# Minibinder interface chemistry on a reactive intermediate/imine deaminase

This site on the reactive intermediate/imine deaminase from Desulfonatronum is made of loops in which nonpolar side chains lie among charges, amides and backbone groups. A binder has to cover the greasy patches without stranding their polar neighbors. The starting design is a helical minibinder of 65 residues.

Target sequence: MKHCIATPDAPKAIGPYSQAVRTGNLLFLSGQLPLDPQTMQFVPGGIAEQTRQVLTNARAVLKAAGSDLEQVVKATVLLKDMNDFAAMNGVYGEFFTSDHPARSTFQVAKLPLDALVEIELIAEIQE

Starting binder sequence: GLREVAERFGLTEEEARGYFEEFVERSRKLIEYVMAMEGLTEQDRREIAEAFAEIFRNFVRKKLQ

Structure prediction before any mutation:
């Protein structure tokens, strides 16, 4: 059975989507943008600051669903510019410190709201 | 509306309008993104309006901290 996840601790889902959807023991997160969840404004700074906010937002959604970073099995990292990979990866490593998820990273033509980075996750929920 | 925000935060309507204008400018891309959406139901539109109202109140709250 499909369960939609919503939390005020991550950017509101403005539009026809959920922050995450649970089915069975799997959780599928929408791609997270580097927005302050309270004001929906971009955090100041560049790729490092945006990556940190994206992963902070993703973690809030995970926690709302009864999961956390350690239960992430797949990450998809979307970059506006692949030259930002090393800086993104540095911050990413602060959040995913061991038993790393599977990962794809690639450059896109454009991200919503002209973000530099968007990350979506698939995680397990263990009850 | 602007009157409700002014009352909630102890502002004149002119002060509340100033914050609203700043909020709109800083949210221009988000507003454009939402305005381009098609196929929205009446329920979707109501939820979006309520979300923007909440986000605006949070914006004002942070400005006054």
């Amino acid at each position: 059975m499909k369960h939609c996840i919503a939390t005020p601790d991550a950017p509101k889902a403005i539009g026809p989507y959920s922050q995450a959807v649970r089915t069975g023991n799997l959780l599928f997160l929408s791609g997270q943008l580097p927005l302050d969840p309270q004001t929906m404004q971009f955090v100041p700074g560049g790729i490092a600051e945006q990556t940190r906010q994206v992963l902070t937002n993703a973690r809030a959604v995970l926690k709302a669903a009864g999961s956390d970073l350690e239960q992430v099995v797949k990450a998809t990292v979307l970059l506006k510019d692949m030259n930002d990979f090393a800086a993104m990866n540095g911050v990413y490593g602060e959040f995913f410190t061991s038993d790393h998820p599977a990962r794809s990273t690639f450059q896109v033509a454009k991200l919503p709201l002209d973000a530099l980075v968007e990350i979506e996750l698939i995680a397990e929920i263990q009850e | 509306g602007l009157r409700e925000v002014a009352e909630r935060f102890g502002l004149t309507e002119e002060e509340a309008r100033g914050y609203f204008e700043e909020f709109v400018e800083r949210s221009r891309k988000l507003i454009e993104y939402v305005m381009a959406m098609e196929g929205l139901t009446e329920q979707d539109r109501r939820e979006i309006a309520e979300a923007f109202a909440e986000i605006f109140r949070n914006f004002v709250r942070k400005k006054l901290q």

All structures and effects on binding here are computed predictions, and none is measured. Each trial makes replacements in the template, the best binder so far.

## Trial 1: I48->D

The change is I48->D, and the predicted verdict is destabilizing for binding. Binder I48, in helix 3, rests against target I14, whereas the variant has no reliable docked structure. Aspartate probably makes a poor partner for this hydrocarbon side chain, since its charge is costly to remove from water.

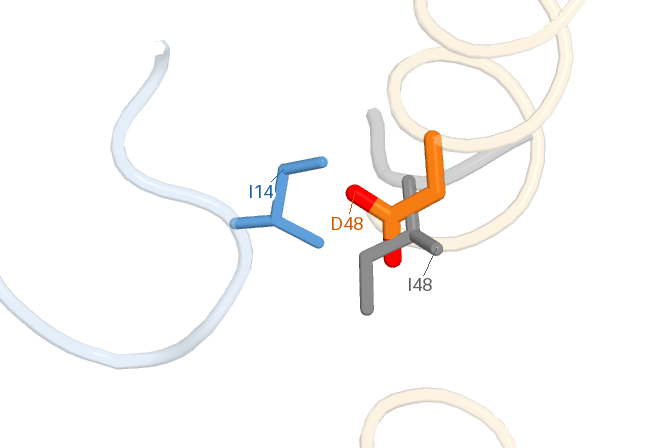
I48->D beside target I14, with the old side chain in gray, the new one in orange and target residues in blue. Here and below, any dashes link polar atoms that lie close in one sampled model; only those that persist from model to model count as bonds in the text.

## Trial 2: K29->E + V34->T

Predicted affinity for K29->E + V34->T is compromised. In helix 2, binder K29 lies against target L113 and D114 and forms a salt bridge with the latter, while binder V34 grazes target I14. The variant cannot be placed with confidence. Glutamate may repel D114, and threonine adds polarity near I14, so either could contribute.

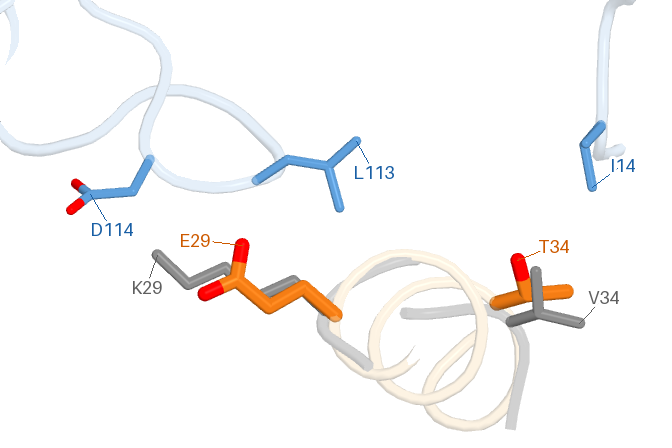
K29->E + V34->T with target I14, L113 and D114.

## Trial 3: K29->V + K62->Y

For K29->V + K62->Y, the computed effect on binding is unfavorable. Both lysines form salt bridges, binder K29 with target D114 and binder K62, in helix 3, with target D36. The variant's position on the target is uncertain. Losing both charge pairs is a plausible cause, and valine is also short and poorly suited to helices.

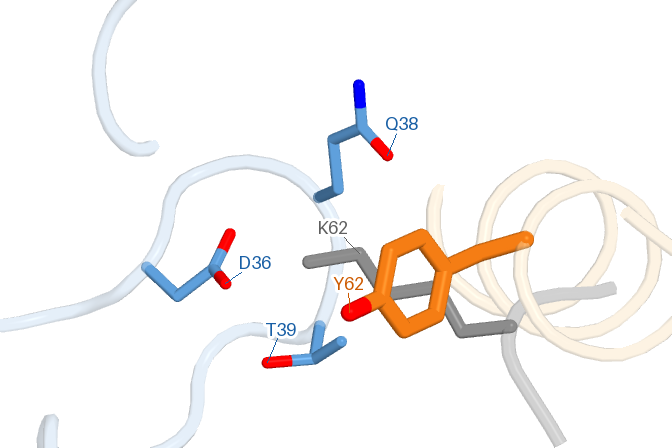
K62->Y with target D36, Q38 and T39.

## Trial 4: K29->Y + Y33->R

With K29->Y + Y33->R, the predicted verdict is neutral for binding. Binder Y29 leans on target P112 in place of lysine's contacts with L113 and D114. Binder position 33 leaves target L113 and, as arginine, only brushes I14 and Y17. Binder L30 also loses L113, while binder F59 gains target Q41.

The D114 salt bridge is thus dispensable in this combination, perhaps because the new packing compensates. The template is unchanged.

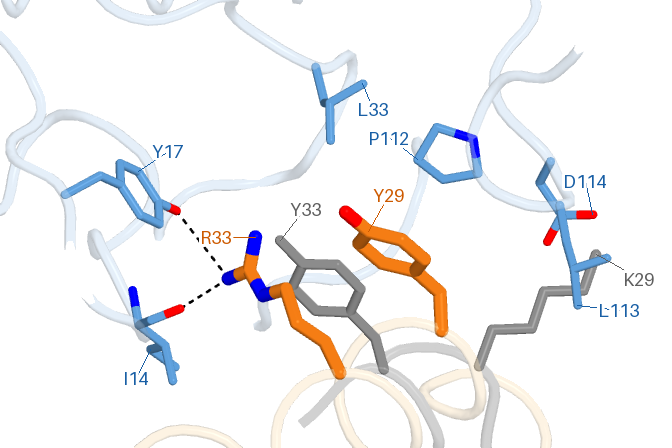
K29->Y + Y33->R with target I14, Y17, L33, P112, L113 and D114.

## Trial 5: M37->F + N58->P

Expected affinity for M37->F + N58->P is reduced. Binder M37 sits in a loop against target G15, and binder N58 touches target Q38 and hydrogen-bonds to its backbone. No dependable complex emerges for the variant. Proline cannot donate that bond and is likely to distort helix 3, while the rigid phenyl ring may crowd G15. Their effects cannot be separated.

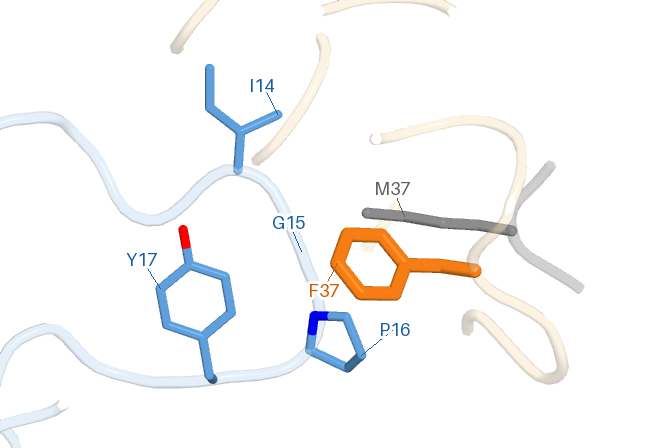
M37->F with target I14, G15, P16 and Y17.

## Trial 6: K62->R

The modelled effect of K62->R on binding is essentially null. Arginine keeps the salt bridge that lysine makes with target D36. Either long, positive side chain appears able to reach the carboxylate, and the template keeps lysine.

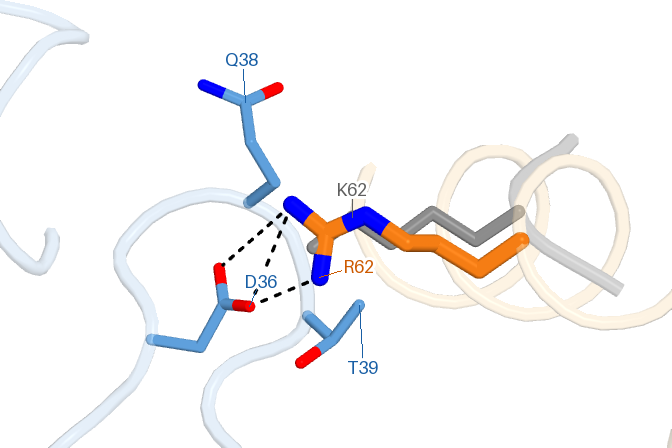
K62->R with target D36, Q38 and T39.

## Trial 7: M37->L + R45->V

The change is M37->L + R45->V, and the predicted verdict is stabilizing for binding. Binder L37 touches target G15 and P16 lightly, where methionine rests against G15. Binder position 45 has no persistent target contact with either side chain.

Elsewhere, binder Y33 trades packing on target L113 for a hydrogen bond to the backbone of I14, and binder A51 takes over from E54 in packing against target K12. Leucine may let the binder settle into this arrangement, though V45 could act indirectly. Both replacements enter the template.

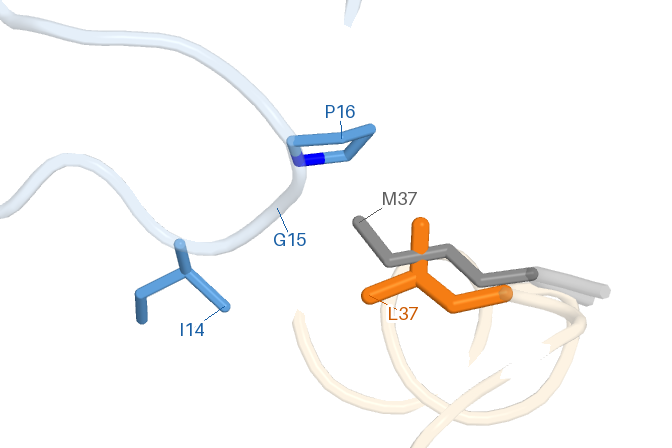
M37->L with target I14, G15 and P16.

## Trial 8: L37->M + A51->D

Computed affinity for L37->M + A51->D is compromised. Methionine again lies against target G15, and binder Y33 returns to target L113, giving up its bond to the I14 backbone. Because V45 is still present, this reversal suggests that position 37 influences where Y33 sits. Binder D51 touches target K12 as alanine does, but gains no salt bridge, so its charge may be an additional cost.

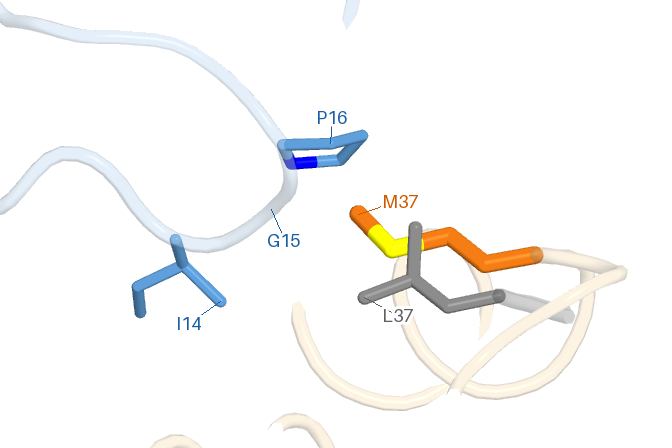
L37->M with target I14, G15 and P16.

## Trial 9: I48->L + I55->L

For I48->L + I55->L, the predicted effect on binding is about null. Binder L48 has a fainter contact with target I14 than isoleucine does, and binder L55 retains the packing against target T39 and M40. The salt bridge from binder E54 to target K12 disappears. Similar size and nonpolar character probably explain the tolerance, and the template keeps both isoleucines.

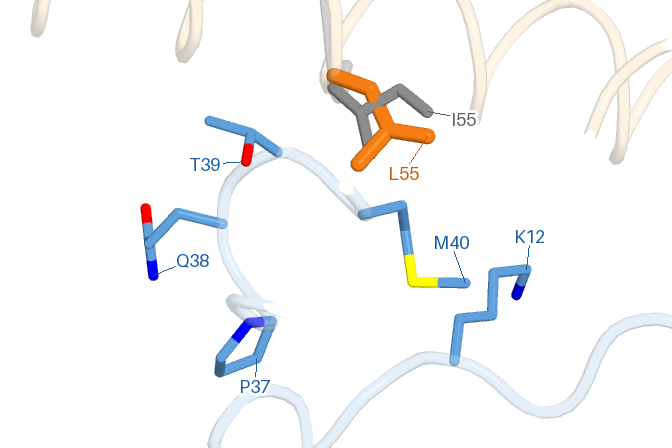
I55->L with target K12, P37, Q38, T39 and M40.

## Trial 10: E50->A + K62->Q

With E50->A + K62->Q, the computed verdict is stabilizing for binding. Binder Q62 exchanges the salt bridge to target D36 for a hydrogen bond and stays against T39. Binder N58 gains a further hydrogen bond to target Q38. A neutral amide therefore seems sufficient for D36.

Binder position 50 makes no lasting target contact before or after, but alanine may steady helix 3, so the gain cannot be assigned to glutamine alone. Both replacements are carried forward.

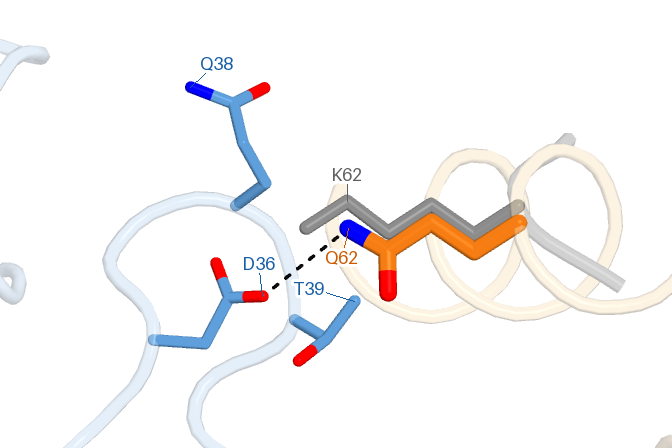
K62->Q with target D36, Q38 and T39.

## Trial 11: K29->V + F59->Q

Predicted affinity for K29->V + F59->Q is severely compromised. In the template, binder K29 engages target L113 and D114, and binder F59 skims target T39 and Q41. The variant has no trustworthy binding position. Valine may be too short to make substitute contacts as tyrosine does in trial 4. However, it is never tested alone, and losing the F59 ring could also matter.

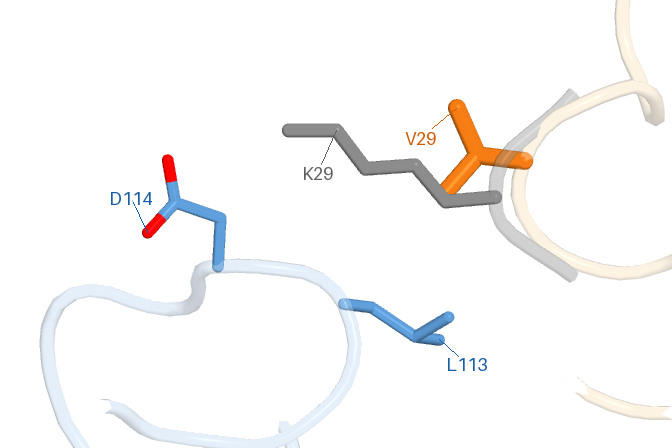
K29->V with target L113 and D114.

## Trial 12: F23->M + Y33->S

For F23->M + Y33->S, the modelled effect on binding is strongly unfavorable. Binder Y33 lies against target I14 and bonds to its backbone, while binder F23 lightly contacts target T39 and Q41. The variant does not dock convincingly. Serine probably lacks the reach that tyrosine and arginine have toward I14, though removal of the F23 ring may share the blame.

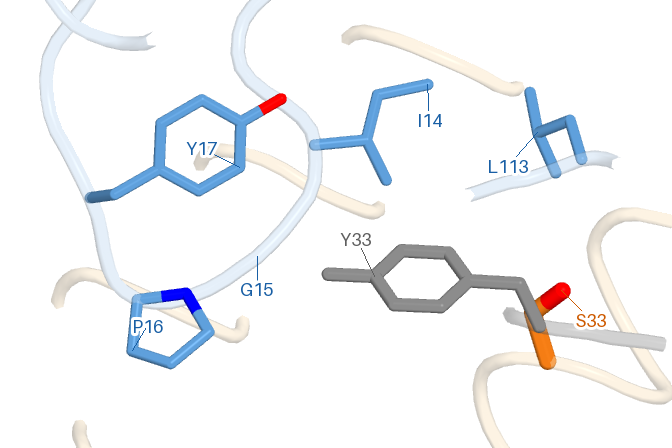
Y33->S, with the variant laid onto the template's pose, beside target I14, G15, P16, Y17 and L113.

## Trial 13: L37->V

The change is L37->V, and the predicted verdict is strongly destabilizing for binding. Valine sits more firmly against target G15 and P16 than leucine does, and binder V34 and I48 gain packing on target I14. Binder Y33, however, loses both its packing on I14 and its backbone hydrogen bond.

This single replacement supports the inference that leucine helps position Y33. The added nonpolar contact does not appear to repay the loss.

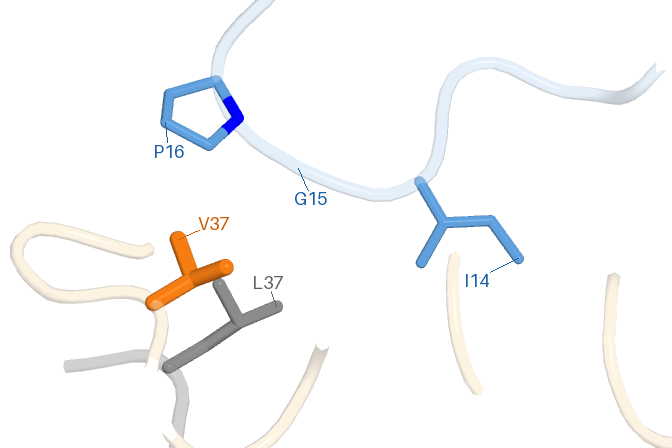
L37->V with target I14, G15 and P16.

## Trial 14: I55->F

Computed affinity for I55->F is greatly improved. Binder F55 keeps isoleucine's contacts with target T39 and M40 and also reaches K12. Binder F23 now rests on target Q41, and binder I48 on I14. The salt bridge from binder E54 to target K12 is lost, as is the contact of binder Q62 with T39.

The broad ring probably spans a space that isoleucine and leucine only partly fill, using the hydrocarbon portion of K12 as a packing surface. F55 enters the template.

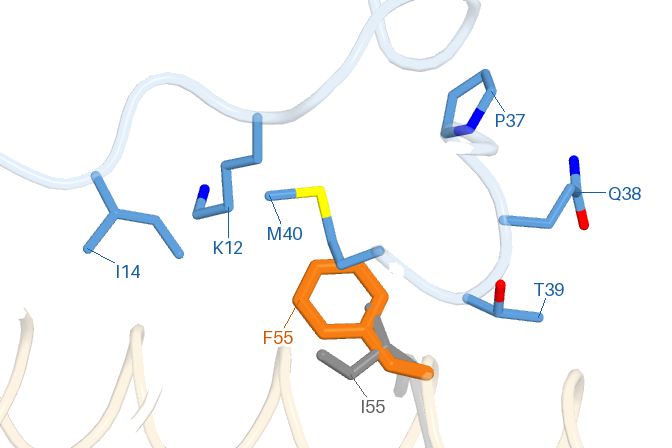
I55->F with target K12, I14, P37, Q38, T39 and M40.

## Trial 15: R26->Y + I48->W

For R26->Y + I48->W, the predicted effect on binding is strongly unfavorable. Binder R26 only grazes target Q41, while binder I48 sits against target I14. The variant's placement is unresolved. Tryptophan may be too bulky for a spot that accepts isoleucine and leucine, but an effect of Y26 cannot be excluded.

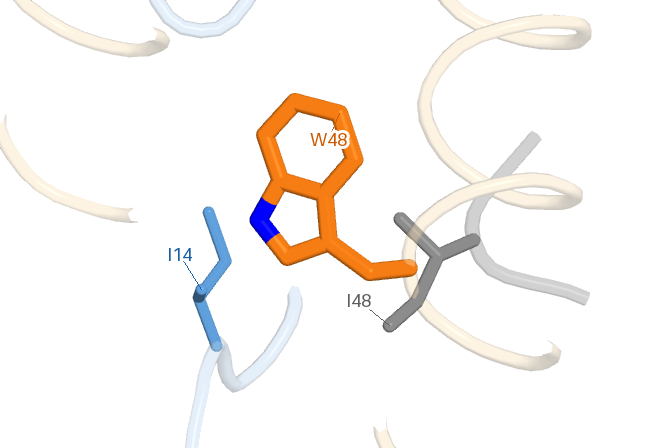
I48->W beside target I14.

## Trial 16: F23->A + F55->L

With F23->A + F55->L, the computed verdict is strongly destabilizing for binding. The replacements remove the binder rings that cover target Q41 and target K12, T39 and M40, respectively, and no credible complex results. Leucine at 55 roughly matches isoleucine in trial 9, so it may simply forfeit the advantage of phenylalanine. Shrinking F23 could then account for the further damage.

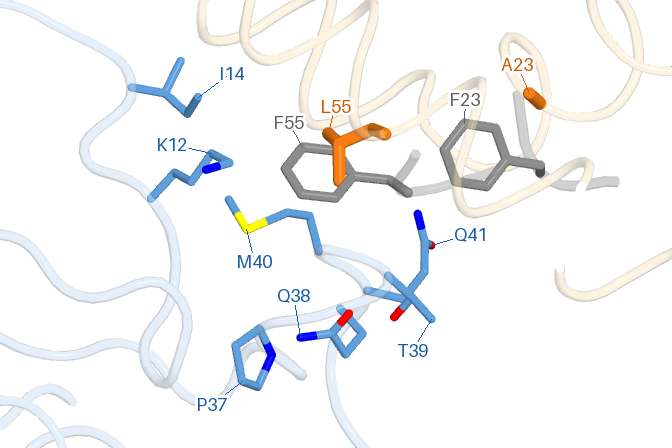
F23->A + F55->L with target K12, I14, P37, Q38, T39, M40 and Q41.

## What the target wants

The best design is the template from trial 14, carrying M37->L + R45->V + E50->A + I55->F + K62->Q. Its interface is modelled with confidence, and it is predicted to bind far better than the starting design.

Final binder sequence: GLREVAERFGLTEEEARGYFEEFVERSRKLIEYVMALEGLTEQDVREIAAAFAEFFRNFVRQKLQ

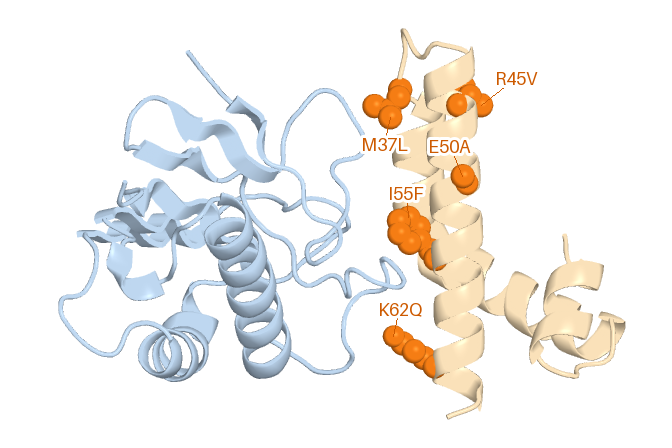
The final complex, with the target in pale blue, the binder in pale orange and side chains that differ from the start as orange spheres.

The predictions favor a largely nonpolar center. Its best-supported elements are binder F55, spanning target K12, T39 and M40, and binder L37 beside target G15, which appears to help binder Y33 bond to the I14 backbone. Binder position 48 suits a medium aliphatic side chain against target I14. Binder L30 covers target M40 and L113, and binder A51 meets target K12.

Around this center, binder F23, S27 and F59 meet target Q41, and binder N58 bonds to the Q38 backbone. Target D36 accepts a long hydrogen-bond donor at binder position 62, charged or neutral. Binder K29 serves target L113 and D114, although tyrosine is tolerated there alongside R33.

The predictions most directly disfavor aspartate at binder position 48 and valine at 37. On the weaker evidence of paired replacements, they also argue against glutamate or valine at 29, small side chains at 23 or 33, tryptophan at 48, aspartate at 51 and proline at 58.